Mutating a nanobody against a HicB family antitoxin

The target is a type II toxin-antitoxin system HicB family antitoxin from an uncultured Slackia species: MGKYIYDAVLTPEEEGGYSVDVPALPGCFTCGDDYRDAVFMAADAMKTWIAAALADGRALPPYERAEAPEGCERVSVFVEALED

The starting binder is a nanobody of 122 residues: DVQLVESGGGSVQAGGSLRLSCAASGRSLRILHGAWFRQAPGKEREFVVAIRVKFGTISYADSVKGRFTISVDNAKDTVYLQMNSLKPEDTAVYYCAAVIRNLITGKMGTYWGLGTQVTVSS

Computed backbone of the complex, before any changes:
């Protein structure tokens, strides 16, 4: 079980909820109904991304602090994922 | 429920261009985030390009930067991929993904298409 941390950017949407992306993990995105759900969904999307990268033998990106646009929230998300 | 359907794939000579479309089925939708992925035979699916519609921010895989362009037309509920200067290594099944809000129910979700084949011959 590997331990990983990356920053998610949560973008509040007009009718509520957040869209979510993880800039260090290209293509890692999701959404959530509120802040807590969005953080949970970020962790889930990260686990899926990491599992796919490891299955493909790709090296994982280093941690980098994400820049969040004005009005967005940056949150560091910890996940555990099975290696290979 | 929302479904994404890709079209516009096909065969083309190296150096050519193709435009892929990804139409979201349903009524009263808003595409918030669009993306394209691809999977070549014997390889895992890889990221190609994504757009955050709210900010117009586009992220590219290094291998396609300068050659591919993504756009979203919310009037048609469609995500596009313009592929220029195609190379044989661009041969893959291309998948659309999107974050979409249903404006009637307020529900947001992440959806994936079933893919469309692009073949680039030398």
């Amino acid at each position: 079980m590997g331990k990983y941390i990356y920053d998610a950017v949560l973008t509040p949407e007009e009718e509520g909820g957040y869209s979510v992306d993880v800039p260090a993990l290209p293509g890692c995105f999701t959404c959530g109904d509120d802040y807590r759900d969005a953080v949970f969904m970020a962790a889930d999307a990260m686990k899926t991304w990491i599992a796919a990268a490891l299955a493909d033998g790709r090296a994982l990106p280093p941690y980098e602090r994400a820049e969040a646009p004005e009005g967005c929230e940056r949150v560091s998300v910890f996940v555990e994922a099975l290696e290979d | 429920d929302v479904q994404l359907v890709e079209s516009g794939g096909g065969s083309v000579q190296a150096g050519g261009s193709l435009r892929l479309s990804c139409a979201a089925s349903g009524r009263s939708l808003r595409i918030l985030h669009g993306a394209w992925f691809r999977q070549a035979p014997g390889k895992e699916r890889e990221f190609v390009v994504a757009i955050r519609v709210k900010f117009g921010t586009i992220s590219y895989a290094d291998s396609v930067k300068g050659r591919f362009t993504i756009s979203v037309d919310n009037a048609k509920d469609t995500v596009y991929l313009q592929m220029n200067s195609l190379k044989p290594e661009d041969t893959a099944v291309y998948y659309c993904a999107a974050v979409i809000r249903n404006l009637i129910t307020g529900k947001m979700g992440t959806y994936w298409g079933l893919g469309t084949q692009v073949t680039v011959s030398s």

The site lies mostly on the target's strands. One stretch runs from Thr11 to Asp21, through an acidic loop at Glu14 and Glu15, and another presents Phe29, Thr30 and Cys31. All three of the nanobody's binding loops, CDR1 to CDR3, make contact, as does part of its framework. Numbering is sequential along each chain, and every mutation is in the binder. All structures and outcomes here are computed, not measured.

If Leu32Val + Arg52Met + Ala97Gly went into the binder, would the predicted complex be more or less stable?

Result: Less stable. Shortening position 32 in CDR1 and position 97 in CDR3 all but removes their packing against target Glu13 and Phe29, respectively. In CDR2, Met52 still meets target Asp21 but loses arginine's salt bridge to it and hydrogen bond to Thr11. Any of these losses could matter.

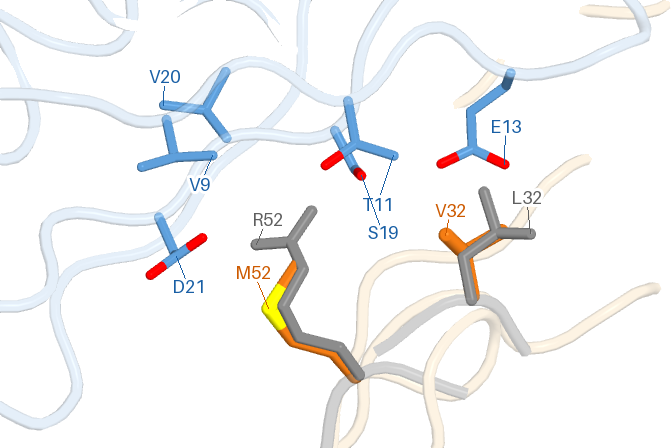
Arg52Met and Leu32Val near target Thr11, Glu13 and Asp21, with old side chains gray, new ones orange and target residues blue. The close-ups each come from a single predicted structure, whose polar contacts are dashed; only those that persist from model to model count as bonds in the text.

Is the effect of Phe55Leu + Val99Ala on predicted affinity positive, negative, or null?

Result: Positive, and this variant becomes the current lead. Leu55 in CDR2 rests against target Thr11, Pro69 and Cys72, as phenylalanine does. Ala99 in CDR3 keeps target Phe29 but gives up Thr30 and Cys31, while binder Thr110 picks up Thr30. These contacts do not readily explain the gain.

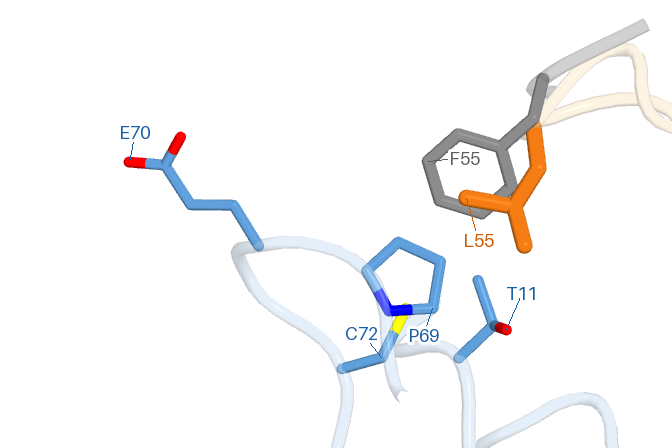
Phe55Leu beside target Thr11, Pro69 and Cys72.

What consequence does Lys54Ala + Ala99Val + Lys107Arg have for modelled binding?

Result: It becomes much weaker. Val99 regains target Thr30 and Cys31, and Arg107 in CDR3 forms a salt bridge with target Asp33. But Ala54 in CDR2 loses lysine's packing against target Thr11 and its hydrogen bond to the Pro12 backbone, making that mutation the likeliest cause.

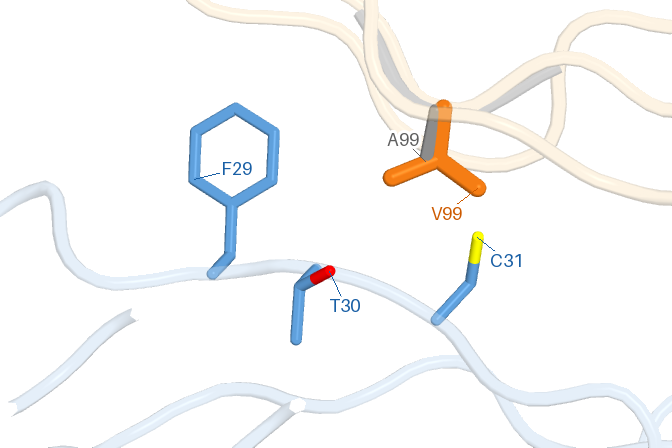
Ala99Val beside target Phe29, Thr30 and Cys31.

True or false: relative to the current lead, Arg52Gln is predicted to favor binding.

Result: True, and the mutation is carried forward. Position 52 trades its salt bridge with target Asp21 for hydrogen bonds to Glu13 and Ser19 and packing against Thr11. A neutral amide can both donate and accept hydrogen bonds, which seems to suit these strands better than a positive charge does.

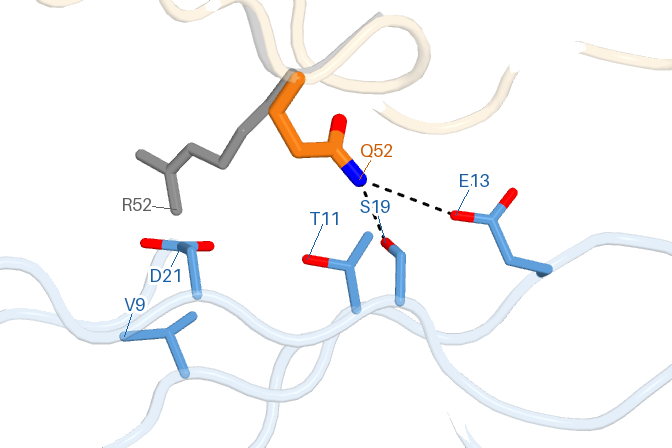
Arg52Gln among target Thr11, Glu13, Ser19 and Asp21.

Weaker or stronger in prediction: the binder with Ala99Phe + Arg101Leu + Leu103Phe?

Result: Much weaker. These CDR3 mutations leave no reliably placed complex, so the new contacts are unknown. Phenylalanine may be too bulky where Ala99 meets target Phe29, and leucine cannot reproduce Arg101's salt bridge to target Glu15 or hydrogen bond to the Gly16 backbone. The original Leu103 only grazes target Glu15.

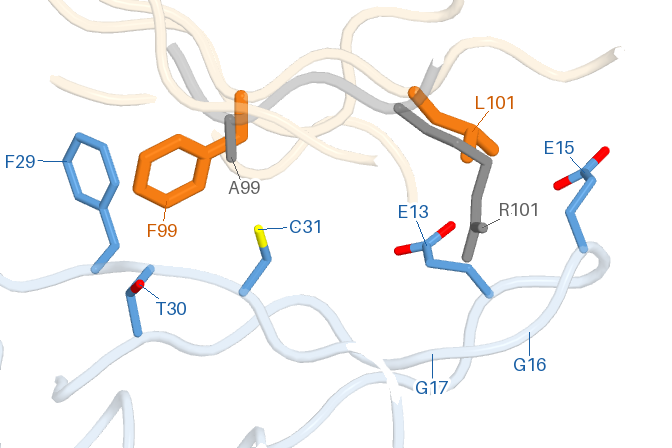
Ala99Phe and Arg101Leu with target Glu15, Gly16 and Phe29.

Suppose we are considering ordering the Thr57Ser + Lys107Arg variant. Is it expected to bind better or worse than the current lead?

Result: Neither, it is about the same, and the lead stays. Position 57 in CDR2 and position 107 hold no lasting contact with the target before or after. The earlier salt bridge from Arg107 to target Asp33 does not recur.

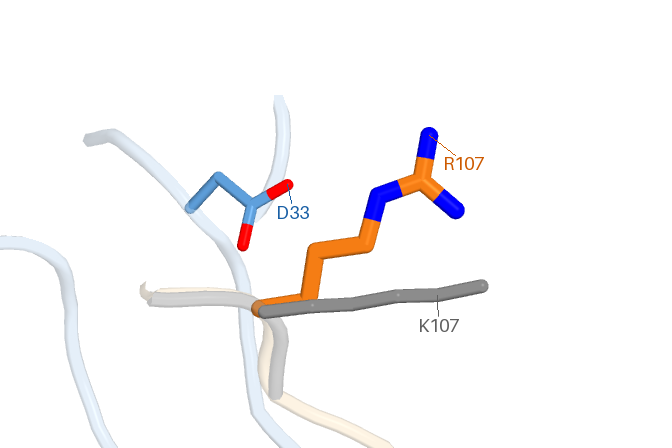
Lys107Arg with target Asp33.

If Thr57Ser alone went into the binder, would the modelled complex be more or less stable?

Result: About equally stable. Serine keeps the hydroxyl and drops a methyl group, at a position where neither side chain steadily engages the target.

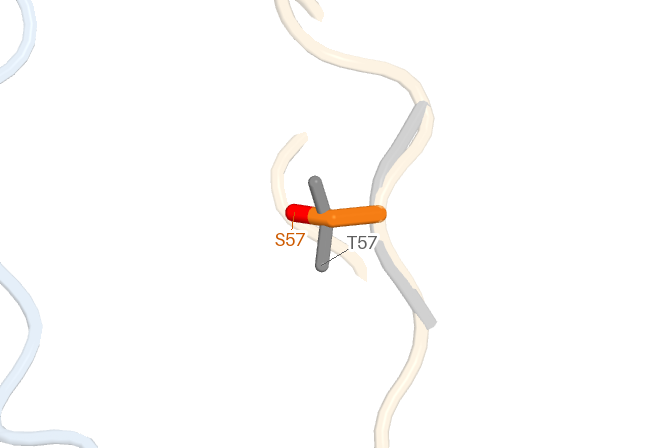
Thr57Ser, with no target residue near enough to draw.

Is the computed effect of Ala35Tyr + Gln52Tyr + Arg101Asn on affinity positive, negative, or null?

Result: Strongly negative. The binder's placement is too uncertain to read new contacts. Ala35 in CDR1 lies against target Phe29, where tyrosine may not fit. The other mutations put at risk Gln52's hydrogen bonds and Arg101's hold on the target's acidic loop.

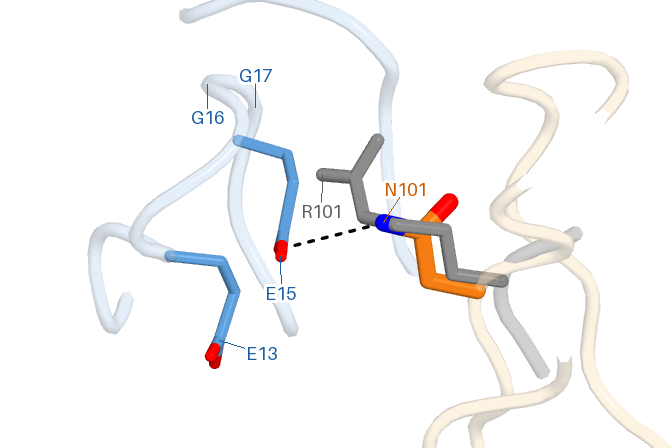
Arg101Asn with target Glu13, Glu15 and Gly16.

What does Ala99Glu + Arg101Val do to predicted binding?

Result: It becomes much weaker. Glu99 reaches target Phe29, Thr30 and Cys31, but burying a charge against this largely nonpolar patch is probably costly. Val101 still touches target Glu15, yet loses both the salt bridge and the hydrogen bond to the Gly16 backbone.

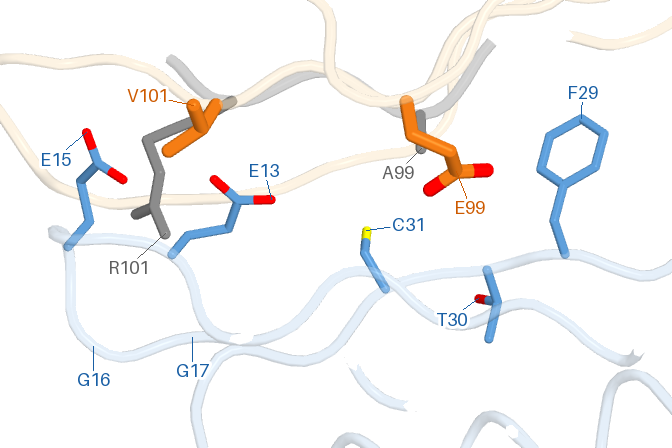
Ala99Glu and Arg101Val near target Glu15, Phe29, Thr30 and Cys31.

True or false: His33Ile + Ile58Thr + Ala99Val would improve on the current lead's modelled binding.

Result: True, and all three mutations are kept. Ile33 in CDR1 contacts target Ser19 and Phe29 as histidine does, but is more hydrophobic. Val99 again spans target Phe29, Thr30 and Cys31, while position 58 in CDR2 stays out of steady contact. Elsewhere, binder Phe37 gains packing against target Phe29, and binder Arg30 a salt bridge to target Glu14. Better nonpolar cover for Phe29 is a plausible reason, though no single mutation can be credited.

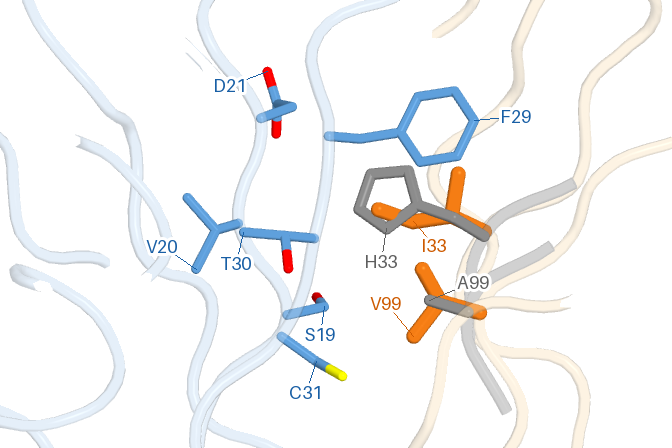
His33Ile and Ala99Val around target Ser19, Phe29, Thr30 and Cys31.

Weaker or stronger, as computed: the binder with Ile33Glu?

Result: Weaker. The packing against target Ser19 and Phe29 disappears, and the new carboxylate sits near target Asp21. Lost nonpolar contact and repulsion between like charges probably both contribute.

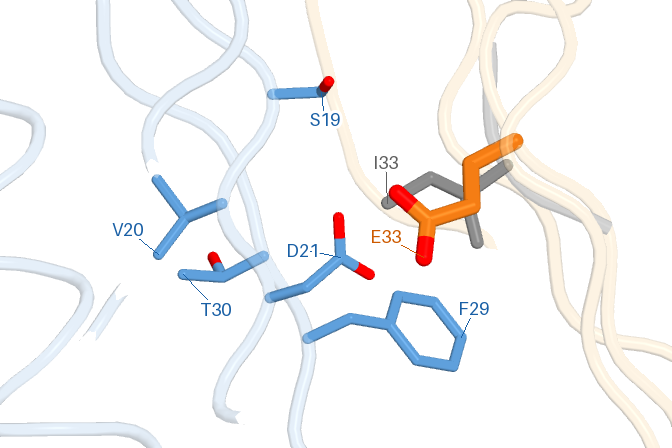
Ile33Glu near target Ser19, Asp21 and Phe29.

If we order Leu32Arg + Met108Phe, should we expect better or worse binding than from the current lead?

Result: Worse; predicted binding drops. Arg32 adds salt bridges to target Glu13 and Glu15. In CDR3, Phe108 keeps target Cys31 and exchanges Gly17 for Glu13, Tyr18 and Ser19. Meanwhile, binder Gln52 loses its hydrogen bond to Glu13, and binder Arg101 its packing and salt bridge with Glu15. The new contacts seem to come at the expense of established ones.

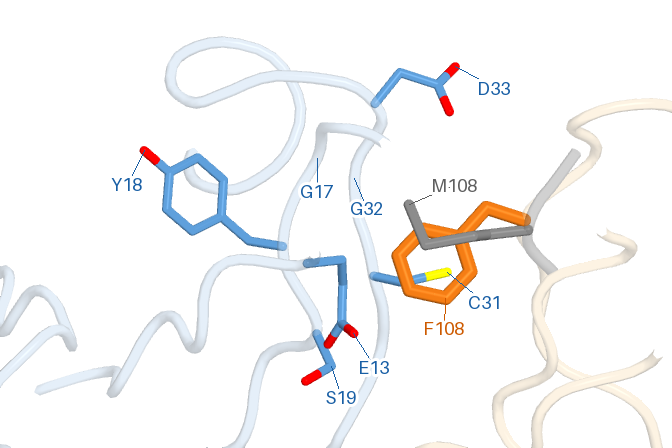
Met108Phe among target Glu13, Gly17, Tyr18, Ser19 and Cys31.

With Gln52Lys + Lys54His in the binder, would the predicted complex be more or less stable?

Result: Far less stable. Lys52 pairs with target Asp21 and abandons the hydrogen bonds to Glu13 and Ser19. His54 still meets target Thr11 but loses the bond to the Pro12 backbone. One salt bridge apparently cannot replace this network.

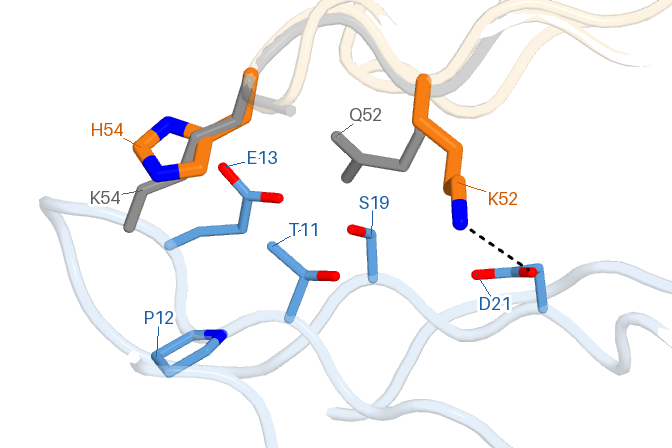
Gln52Lys and Lys54His near target Thr11, Pro12, Glu13, Ser19 and Asp21.

Is the effect of Gln52Arg + Leu55Phe on modelled affinity positive, negative, or null?

Result: Negative. Both mutations restore starting residues. Phe55 has the same target neighbors as leucine, while Arg52 returns to target Asp21 at the cost of glutamine's hydrogen bonds. This agrees with the single mutation at 52, though position 55 may share responsibility.

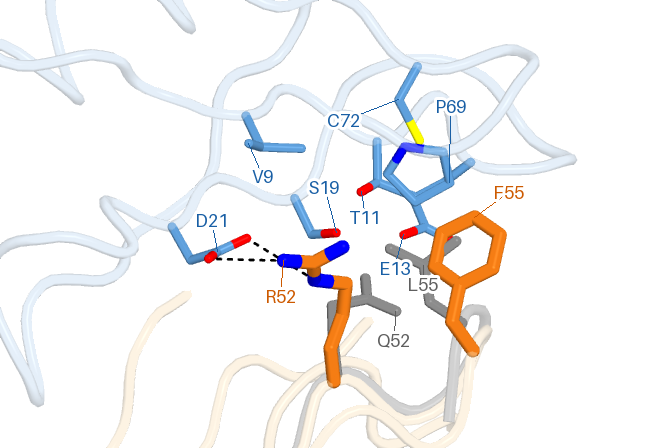
Gln52Arg and Leu55Phe near target Thr11, Asp21, Pro69 and Cys72.

What consequence does Arg101Lys have for computed binding?

Result: Essentially none. Lysine gives up the salt bridge to target Glu15 but hydrogen bonds to the backbone of Glu14 and Gly16, which may compensate.

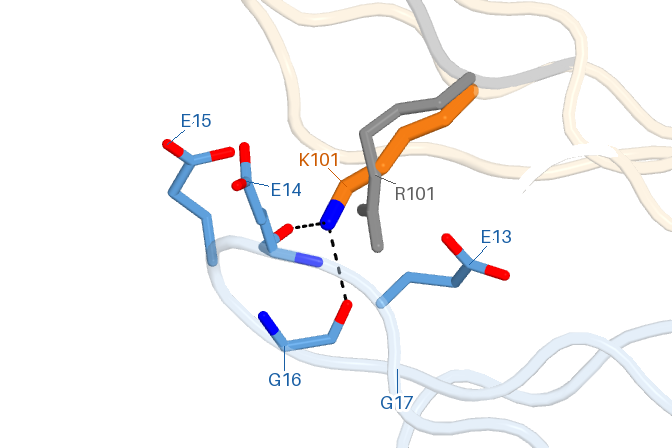
Arg101Lys beside target Glu14, Glu15 and Gly16.

True or false: relative to the current lead, Arg30Ser is expected to favor binding.

Result: False; predicted binding is about the same. Serine in CDR1 loses arginine's salt bridges to target Glu14 and Glu15 and finds no steady replacement. Such charge pairs can be worth little when water competes for them, as may happen here.

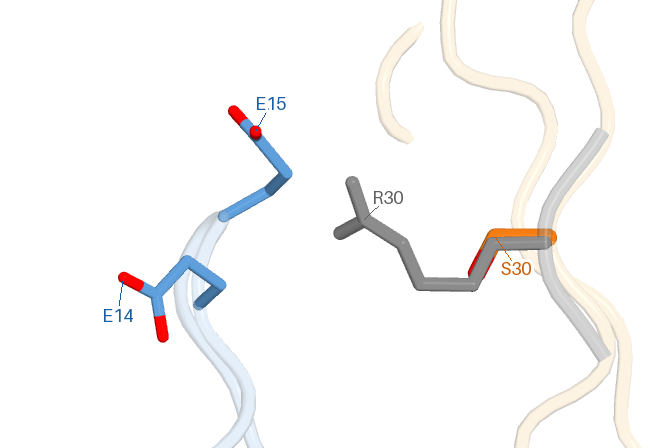
Arg30Ser with target Glu14 and Glu15.

Weaker or stronger in prediction: the binder with Leu55Val + Arg101Ser?

Result: Neither. Val55 retains only target Pro69, and Ser101 replaces arginine's contacts with a hydrogen bond to target Glu15. Added packing by binder Leu32 and Met108 may offset the losses.

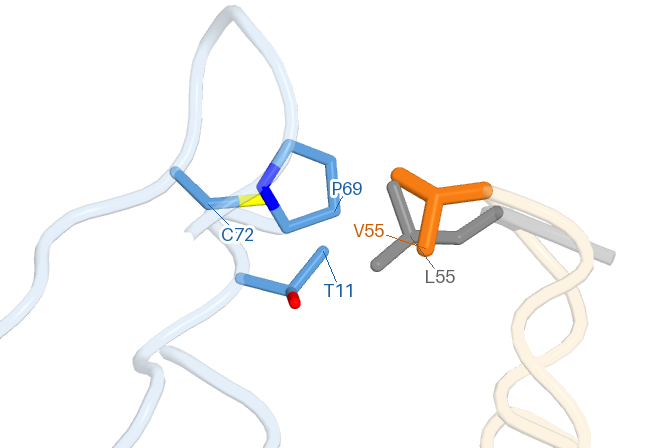
Leu55Val with target Thr11, Pro69 and Cys72.

The best design overall carries His33Ile + Arg52Gln + Phe55Leu + Ile58Thr, with position 99 back at its original valine. It is predicted to bind far better than the starting nanobody, and its interface is modelled with confidence. Its sequence is: DVQLVESGGGSVQAGGSLRLSCAASGRSLRILIGAWFRQAPGKEREFVVAIQVKLGTTSYADSVKGRFTISVDNAKDTVYLQMNSLKPEDTAVYYCAAVIRNLITGKMGTYWGLGTQVTVSS

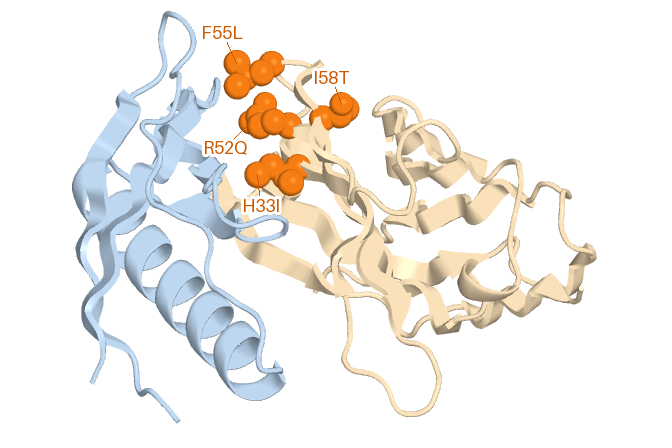
The final complex, with the target pale blue, the binder pale orange and side chains that differ from the start as orange spheres.

What, then, does this target want? The predictions favor nonpolar cover for target Phe29, supplied by binder Ile33, Ala35, Phe37, Ala97 and Val99. Alanine also serves at 99. Along the target's Thr11 to Ser19 stretch they favor hydrogen bonds, from a neutral glutamine at binder position 52 and probably from Lys54, since both variants that replace it fall sharply. Nearby, binder Leu55 offers a nonpolar surface to target Pro69 and Cys72.

The target is acidic, yet salt bridges earn little in these predictions. Binder Arg30 can become serine, and position 101 tolerates lysine or, in a paired mutation, serine, each still hydrogen bonding to the acidic loop. The predictions disfavor glutamate at binder position 33 and a positive charge at 52. Less certainly, because the mutations come in groups, they also argue against glutamate at 99, large aromatics at 35 or 99, nonpolar residues at 101, and additions at 32 and 108 that displace existing polar contacts.